# Questions and answers on a minibinder for a Bacillota ferredoxin-type protein

The target is a 4Fe-4S ferredoxin-type domain-containing protein from Bacillota.

Target sequence: MTKINAKGFLFNVDRCIGCHSCVLACKNENKTAAAVSWRRVTDNGGEGRYLSISCNHCSSPECFRVCPEHAYIKRRDGIVLIDSNRCAGCQTCVGACPYKAPQFDHAANRTGKCNYCIDRQKAGLLPACVTACPTGALQVHDFNKYGEKGTVPTVEGFPDIRLTKPSIRFYPPKEKKRYWINN

Starting binder sequence: DIEELREIFEKFRKGPDSEKTIKMLKEALEGMKNPEIRERFEALVSMLQDPGYRKEFLELIRKN

Here is the predicted structure of the unmutated complex.
């Protein structure tokens, strides 16, 4: 397939419970330092509504554009990777990414980020974060197979998508309701 | 099962120490009816047996 940005994530805000299991699984799989999290969960305005955000493997990745060492690669399947051997630790990409996906590891003097668990998927497994999500709120999405039907490009609280065109879609959120008996 | 998990994790944000957390999760696991949710939740409980990961989990939950 020749489509750029063909792989990404699908997220259901109504199913996320803020448990951080996806964060913990990612840290375990990628052996990140205690202070480094490539996937992070945020409380969207303190209303018990959560977002789980990592690198979104964007169509127009700012990390790729700004890196002075040209450490980033955008694959034909849309996955954005960083070559740590080329990284000089300057952290320019950390400031440029709207999702703060690149994370600097002080002990390694290198930046890392979500790699879409390529090695797990080569072995027939799903990404660690997806596997660990107890409600199925976080899933992989293959735009070549499923397109955009029934999904929206953003949700309240998600950073601006226009600059980078992130490879993530969302189930349409249910409207907030104050009914005691309807969910 | 999702609403049950949501209630459990809201209690964790307000609740005490790590040993009660694991006990609550194991009890909830026994009550899971949806096999896919049960399997995924079981994986989470397994990871939390490690004291280091359990400590980090509790710190993450409470900072949120």

Every structure and every effect on binding described here is computed by a model, and none has been tested in the laboratory.

## Helix 1 start and the C-terminal end

Q: True or false: Ile2→Tyr with Asn64→Asp is predicted to make the starting design, our first reference, a weaker binder of the target.

A: True, it is predicted to become weaker, so the reference stays. In the reference, binder Ile2, near the start of helix 1, packs against target Arg15 and Thr135, while Asn64, the last binder residue, rests on target His20 and Tyr50. The model finds no reliable placement for the altered binder, so its new contacts can't be read and the cause stays open.

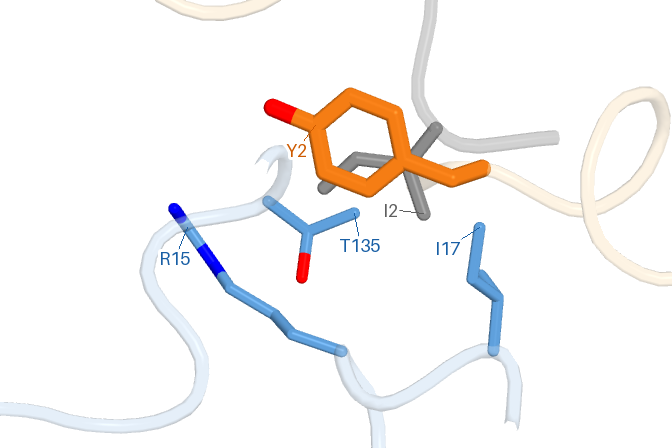
Close-up of Ile2→Tyr, with the old side chain in gray, the new one in orange and target residues Arg15, Ile17 and Thr135 in blue. In every panel, a dashed line is a polar contact in that particular model; some don't hold up in repeat predictions, and the text doesn't count them.

## Contacts of helices 1, 3 and 4

Q: Is the combination of Leu5→Asp, Leu44→Glu and Glu56→Gln predicted to weaken or strengthen binding to the target?

A: It is predicted to weaken it, by a large margin, and the reference is unchanged. Binder Leu5 (helix 1) packs on target Ile17, Leu44 (helix 3) on target Ser21, and Glu56 (helix 4) forms a salt bridge with target Lys27. No dependable pose emerges for the variant. A likely factor is that Asp5 would put a charge beside nonpolar Ile17, though the three substitutions can't be separated.

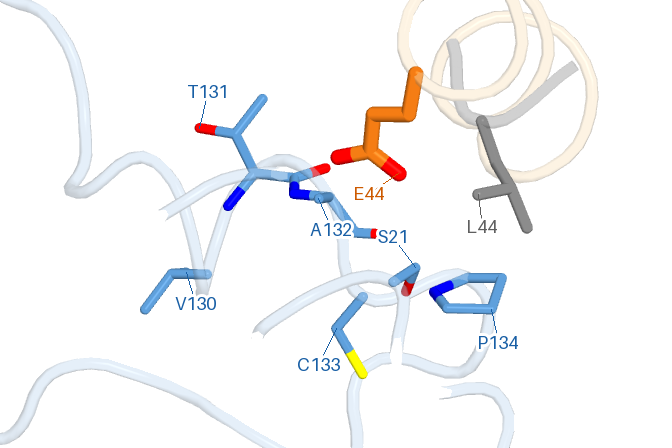
Close-up of Leu44→Glu, laid onto the earlier design's pose, with target residues Ser21, Val130, Thr131, Ala132, Cys133 and Pro134.

Q: Do Val45→Ile, Met47→Leu and Tyr53→Pro reduce the binder's predicted affinity for the target?

A: No, the prediction leaves it about as it was, and the substitutions are not carried forward. Binder residue 45 (helix 3) has no steady target contact either way. At 47, also in helix 3, Met touches target Leu24, while Leu reaches Leu24, Ala25 and Asn28. At 53 (helix 4), Pro keeps Tyr's contact with Leu24 but loses the one with Asn28. Contact gained at 47 may offset contact lost at 53.

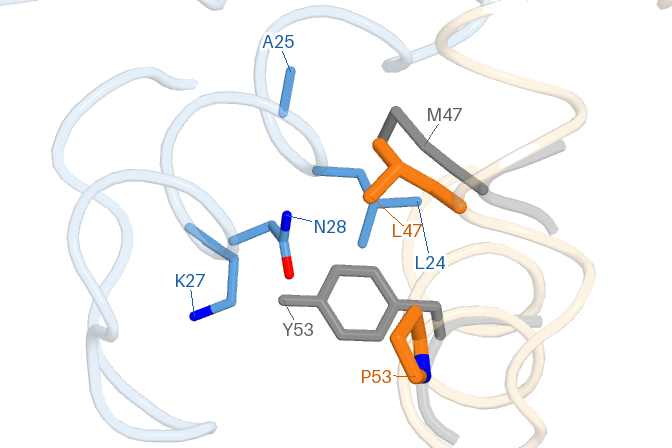
Close-up of Met47→Leu and Tyr53→Pro, with target residues Leu24, Ala25, Lys27 and Asn28.

Q: Give a verdict on Leu5→Lys with Leu44→Ile: tighter, looser or the same predicted binding?

A: Looser, by prediction, and the reference holds. Both positions are nonpolar contacts in the reference, Leu5 on target Ile17 and Leu44 on target Ser21. The model again settles on no trustworthy pose. Lys5 would set a positive charge against nonpolar Ile17, which may contribute; the part played by Ile44 is unknown.

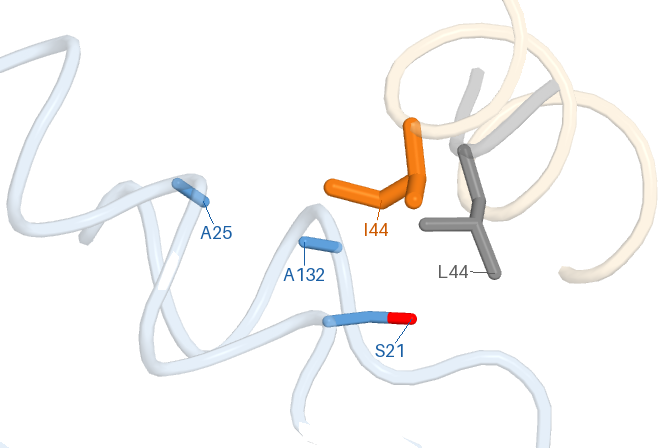
Close-up of Leu44→Ile, with target residues Ser21, Ala25 and Ala132.

## The helix 3 face

Q: Is the set Ala43→Ile, Met47→Leu and Pro51→Glu predicted to improve binding, or is it a liability?

A: It is predicted to improve binding greatly, and this variant becomes the new reference. Binder Ala43 (helix 3) has no steady target contact, whereas Ile43 packs on target Thr131 and Ala132. Leu47 again covers Leu24, Ala25 and Asn28. Residue 51, at helix 4, touches nothing steadily before or after. The larger nonpolar side chain at 43 plausibly helps, but the step doesn't isolate it.

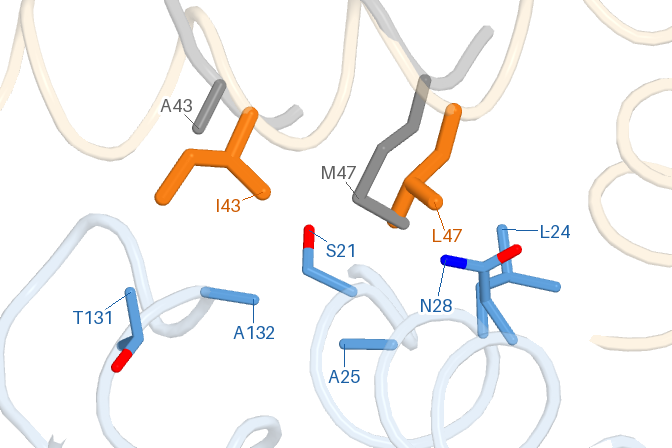
Close-up of Met47→Leu and Ala43→Ile, with target residues Ser21, Leu24, Ala25, Asn28, Thr131 and Ala132.

Q: True or false: Glu36→Val with Phe41→Leu is predicted to make the new reference a weaker binder.

A: False, it is predicted to become a stronger one, and both substitutions are kept in the reference. Binder residue 36 (helix 3) has no steady target contact before or after. Phe41, in the same helix, packs on target Pro134, but Leu41 only grazes it. Elsewhere, binder Ile61 (helix 4) now packs on target His20. That gain may help, yet the local contacts don't really account for the result.

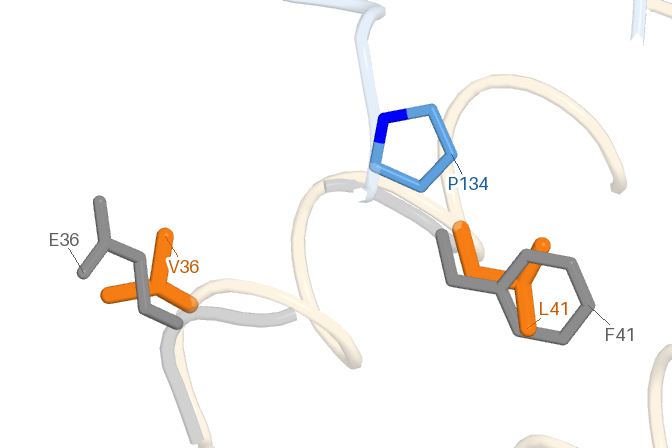
Close-up of Phe41→Leu and Glu36→Val, with target residue Pro134.

## Arg6 and the helix 4 face

Q: Is Arg6→Leu with Ile61→Arg predicted to weaken or strengthen binding to the target?

A: It is predicted to weaken it severely, and the reference stays. In helix 1, the binder's Arg6 side chain hydrogen-bonds to the backbone of target Asp14 and Cys16 and also packs on Ile17. Leu6 keeps only the Ile17 contact, because a nonpolar side chain can't hydrogen-bond. Arg61 also loses Ile61's hold on target His20, so the blame may be shared.

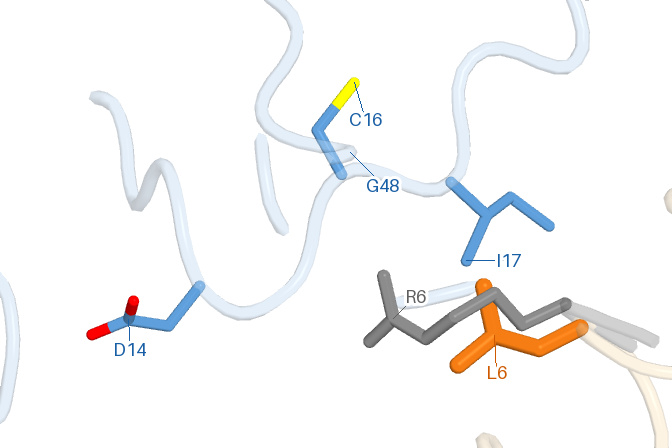
Close-up of Arg6→Leu, with target residues Asp14, Cys16, Ile17 and Gly48.

Q: Do Glu10→Arg and Glu56→Asn reduce the binder's predicted affinity for the target?

A: No, it is predicted to stay about the same, and neither substitution is adopted. Binder Glu10 (helix 1) makes only a faint contact with target Tyr50 in this reference, and Arg10 makes no steady one. Asn56 gives up the salt bridge with target Lys27 for light touches on Leu24, Lys27 and Ala34. New contacts, including a hydrogen bond from binder Tyr53 to the backbone of target Asn28, may compensate.

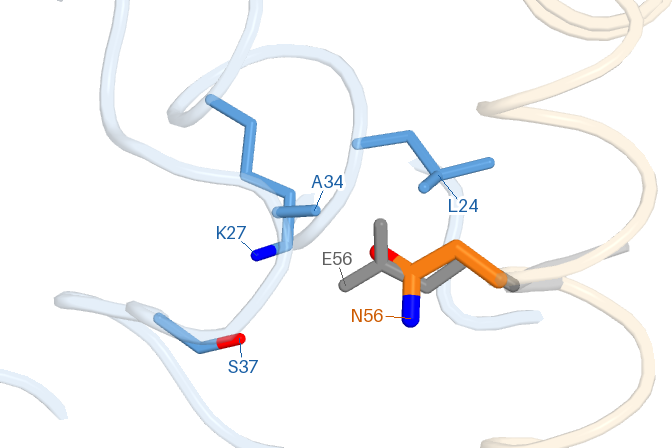
Close-up of Glu56→Asn, with target residues Leu24, Lys27, Ala34 and Ser37.

Q: Give a verdict on Arg6→Ile with Phe57→Val: tighter, looser or the same predicted binding?

A: Much looser, by prediction, so the reference is retained. Ile6 still packs on target Ile17 but, being nonpolar, loses both backbone hydrogen bonds. In helix 4, Phe57 packs on target Leu24, while the smaller Val57 only brushes Cys19 and Leu24. The whole pose also shifts, and binder Leu5 and Arg40 lose contacts, so no single cause stands out.

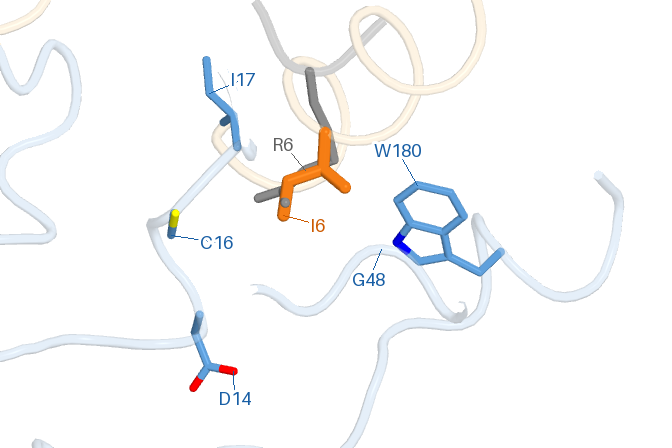
Close-up of Arg6→Ile, with target residues Asp14, Cys16, Ile17, Gly48 and Trp180.

Q: Is Phe57→Trp with Ile61→Leu predicted to improve binding, or is it a liability?

A: It is predicted to improve binding, and the pair joins the reference. Trp57 keeps Phe57's packing on target Leu24 and adds a side-chain hydrogen bond to the backbone of Cys19. Leu61 has only light contact with Gly18, Cys19 and His20, where Ile61 packed on His20. Trp is aromatic like Phe but can also hydrogen-bond, a plausible advantage here.

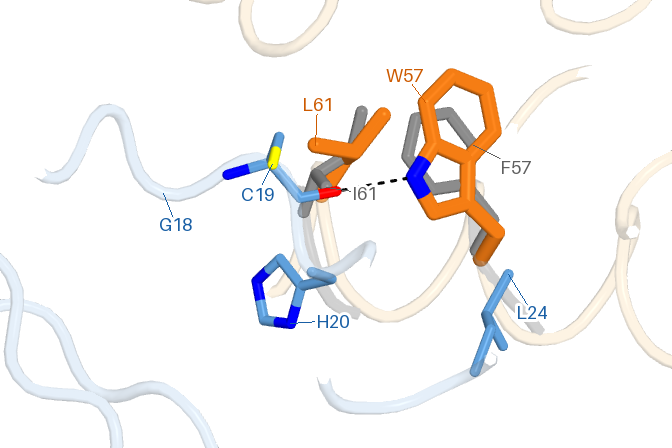
Close-up of Phe57→Trp and Ile61→Leu, with target residues Gly18, Cys19, His20 and Leu24.

## The nonpolar contacts around Leu24

Q: True or false: Leu5→Ile, Leu47→Val and Leu48→Met together are predicted to make the reference a weaker binder.

A: True, it is predicted to become far weaker, and the reference stands. Ile5 keeps target Ile17 and adds Pro134 and Thr135, and Met48 (helix 3) packs more fully on Leu24. Val47, smaller than Leu47, loses Ala25. Binder Arg6 also loses its hydrogen bonds to the backbone of Asp14 and Cys16, and Glu10 its bond with Tyr50. Those polar losses may outweigh the added packing.

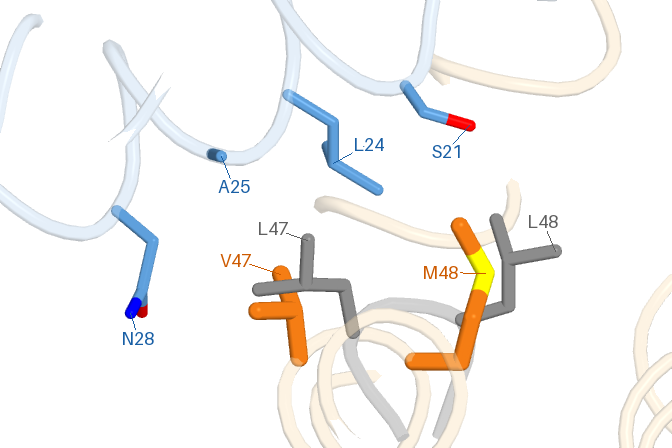
Close-up of Leu47→Val and Leu48→Met, with target residues Ser21, Leu24, Ala25 and Asn28.

## Charged positions facing Tyr50 and Lys27

Q: Is Glu10→Ile with Glu56→Arg predicted to weaken or strengthen binding to the target?

A: It is predicted to weaken it strongly, leaving the reference in place. Glu10 now hydrogen-bonds with target Tyr50, but Ile10 barely reaches it. Arg56 exchanges the salt bridge with target Lys27 for packing on Leu24 and a hydrogen bond with Asn28. Placing positive Arg near positive Lys27 is probably unfavorable, though contacts elsewhere are lost too.

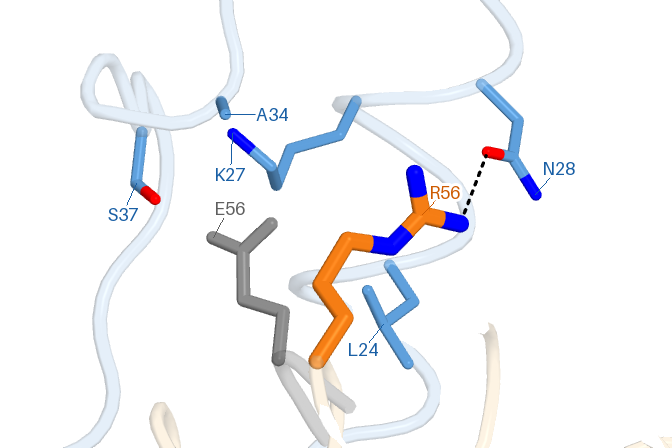
Close-up of Glu56→Arg, with target residues Leu24, Lys27, Asn28, Ala34 and Ser37.

Q: Do Ile2→Leu, Leu41→Phe and Glu56→Ala reduce the binder's predicted affinity for the target?

A: Yes, they are predicted to reduce it sharply, and the reference is kept. Leu2 still packs on target Arg15 and Thr135, and Phe41 still packs on Pro134, just as Leu41 does in this reference. Ala56 has no steady contact, since its small uncharged side chain can't form the salt bridge with Lys27. That loss may matter, but binder Glu10 also loses its bond with Tyr50.

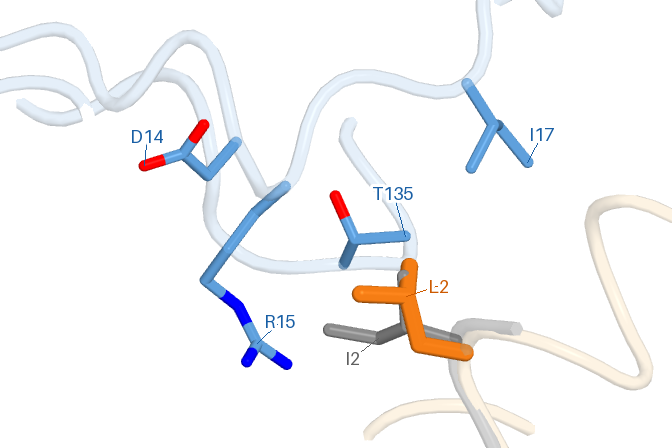
Close-up of Ile2→Leu, with target residues Asp14, Arg15, Ile17 and Thr135.

## Ile2, Trp57 and Arg40

Q: Give a verdict on Ile2→Phe, Asp50→Asn and Trp57→Glu: tighter, looser or the same predicted binding?

A: Much looser, by prediction, and the reference remains. Ile2 packs on target Arg15 and Thr135, Trp57 on Leu24 with its bond to the Cys19 backbone, and Asp50, in a loop, has no steady contact. The variant yields no pose worth reading. Glu57 would place a charge by nonpolar Leu24, a possible but unisolated cause.

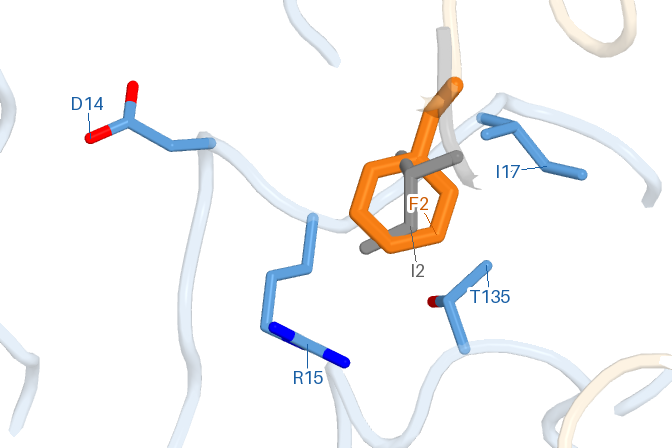
Close-up of Ile2→Phe, with target residues Asp14, Arg15, Ile17 and Thr135.

Q: Is Ile2→Gln with Arg40→Met predicted to improve binding, or is it a liability?

A: It is predicted to be a serious liability, so the reference is not replaced. Gln2 gains a hydrogen bond to the backbone of target Asp14 and still packs on Arg15, but loses Thr135. In helix 3, Arg40 hydrogen-bonds to the backbone of Cys133 and packs on Cys133 and Pro134; Met40 keeps only Pro134. Met can't replace Arg's charged, hydrogen-bonding group, which may explain part of the drop.

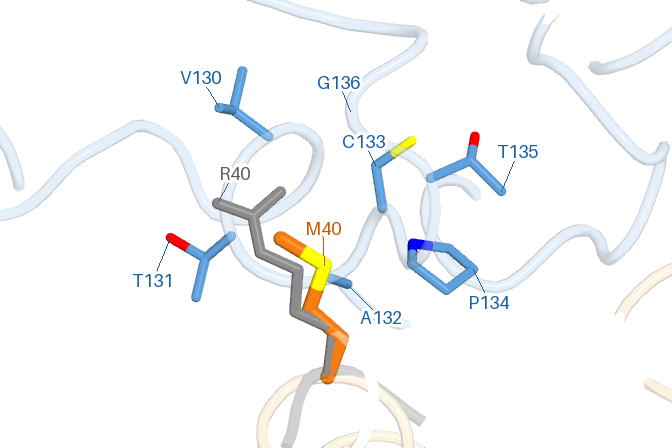
Close-up of Arg40→Met, with target residues Val130, Thr131, Ala132, Cys133, Pro134, Thr135 and Gly136.

## The complete interface

The overall best is the reference formed by Phe57→Trp and Ile61→Leu on top of the earlier gains. It is predicted to bind much more strongly than the starting design.

Final binder sequence: DIEELREIFEKFRKGPDSEKTIKMLKEALEGMKNPVIRERLEILVSLLQDEGYRKEWLELLRKN

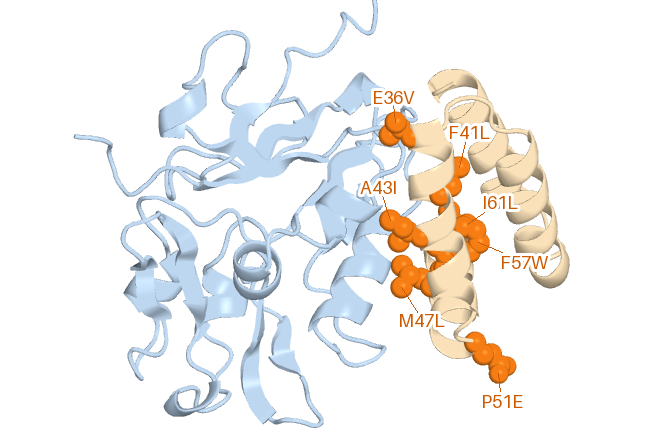
The whole final complex, with the target pale blue, the binder pale orange and the side chains that differ from the start shown as orange spheres.

## What this target wants from a binder

The predictions favor a nonpolar core with polar anchors around it. On helix 1, they favor Ile2 against Arg15 and Thr135, and Leu5 against Ile17; every replacement tried at either position sits in a losing set, even those that keep most contacts. On helix 3, Ile43 against Thr131 and Ala132 and Leu47 against Leu24, Ala25 and Asn28 belong to the strongest gain, though Leu47 also appears in a neutral set. On helix 4, an aromatic residue at 57 suits Leu24, and Trp adds a bond to the Cys19 backbone.

Among the anchors, Arg6 looks important: both nonpolar replacements lose its backbone hydrogen bonds and fare far worse, each with a partner substitution. Arg40 seems to do a similar job at Cys133, on the evidence of one paired step. Glu56 matches Lys27 in charge, but Asn there is tolerated alongside Arg10, so the salt bridge may not be essential. Glu10's bond with Tyr50 carries the same doubt.

The predictions advise against charge beside Ile17 or Leu24, positive charge near Lys27, and nonpolar side chains in place of Arg6 or Arg40. Because every step combines substitutions, these are leanings, not isolated effects.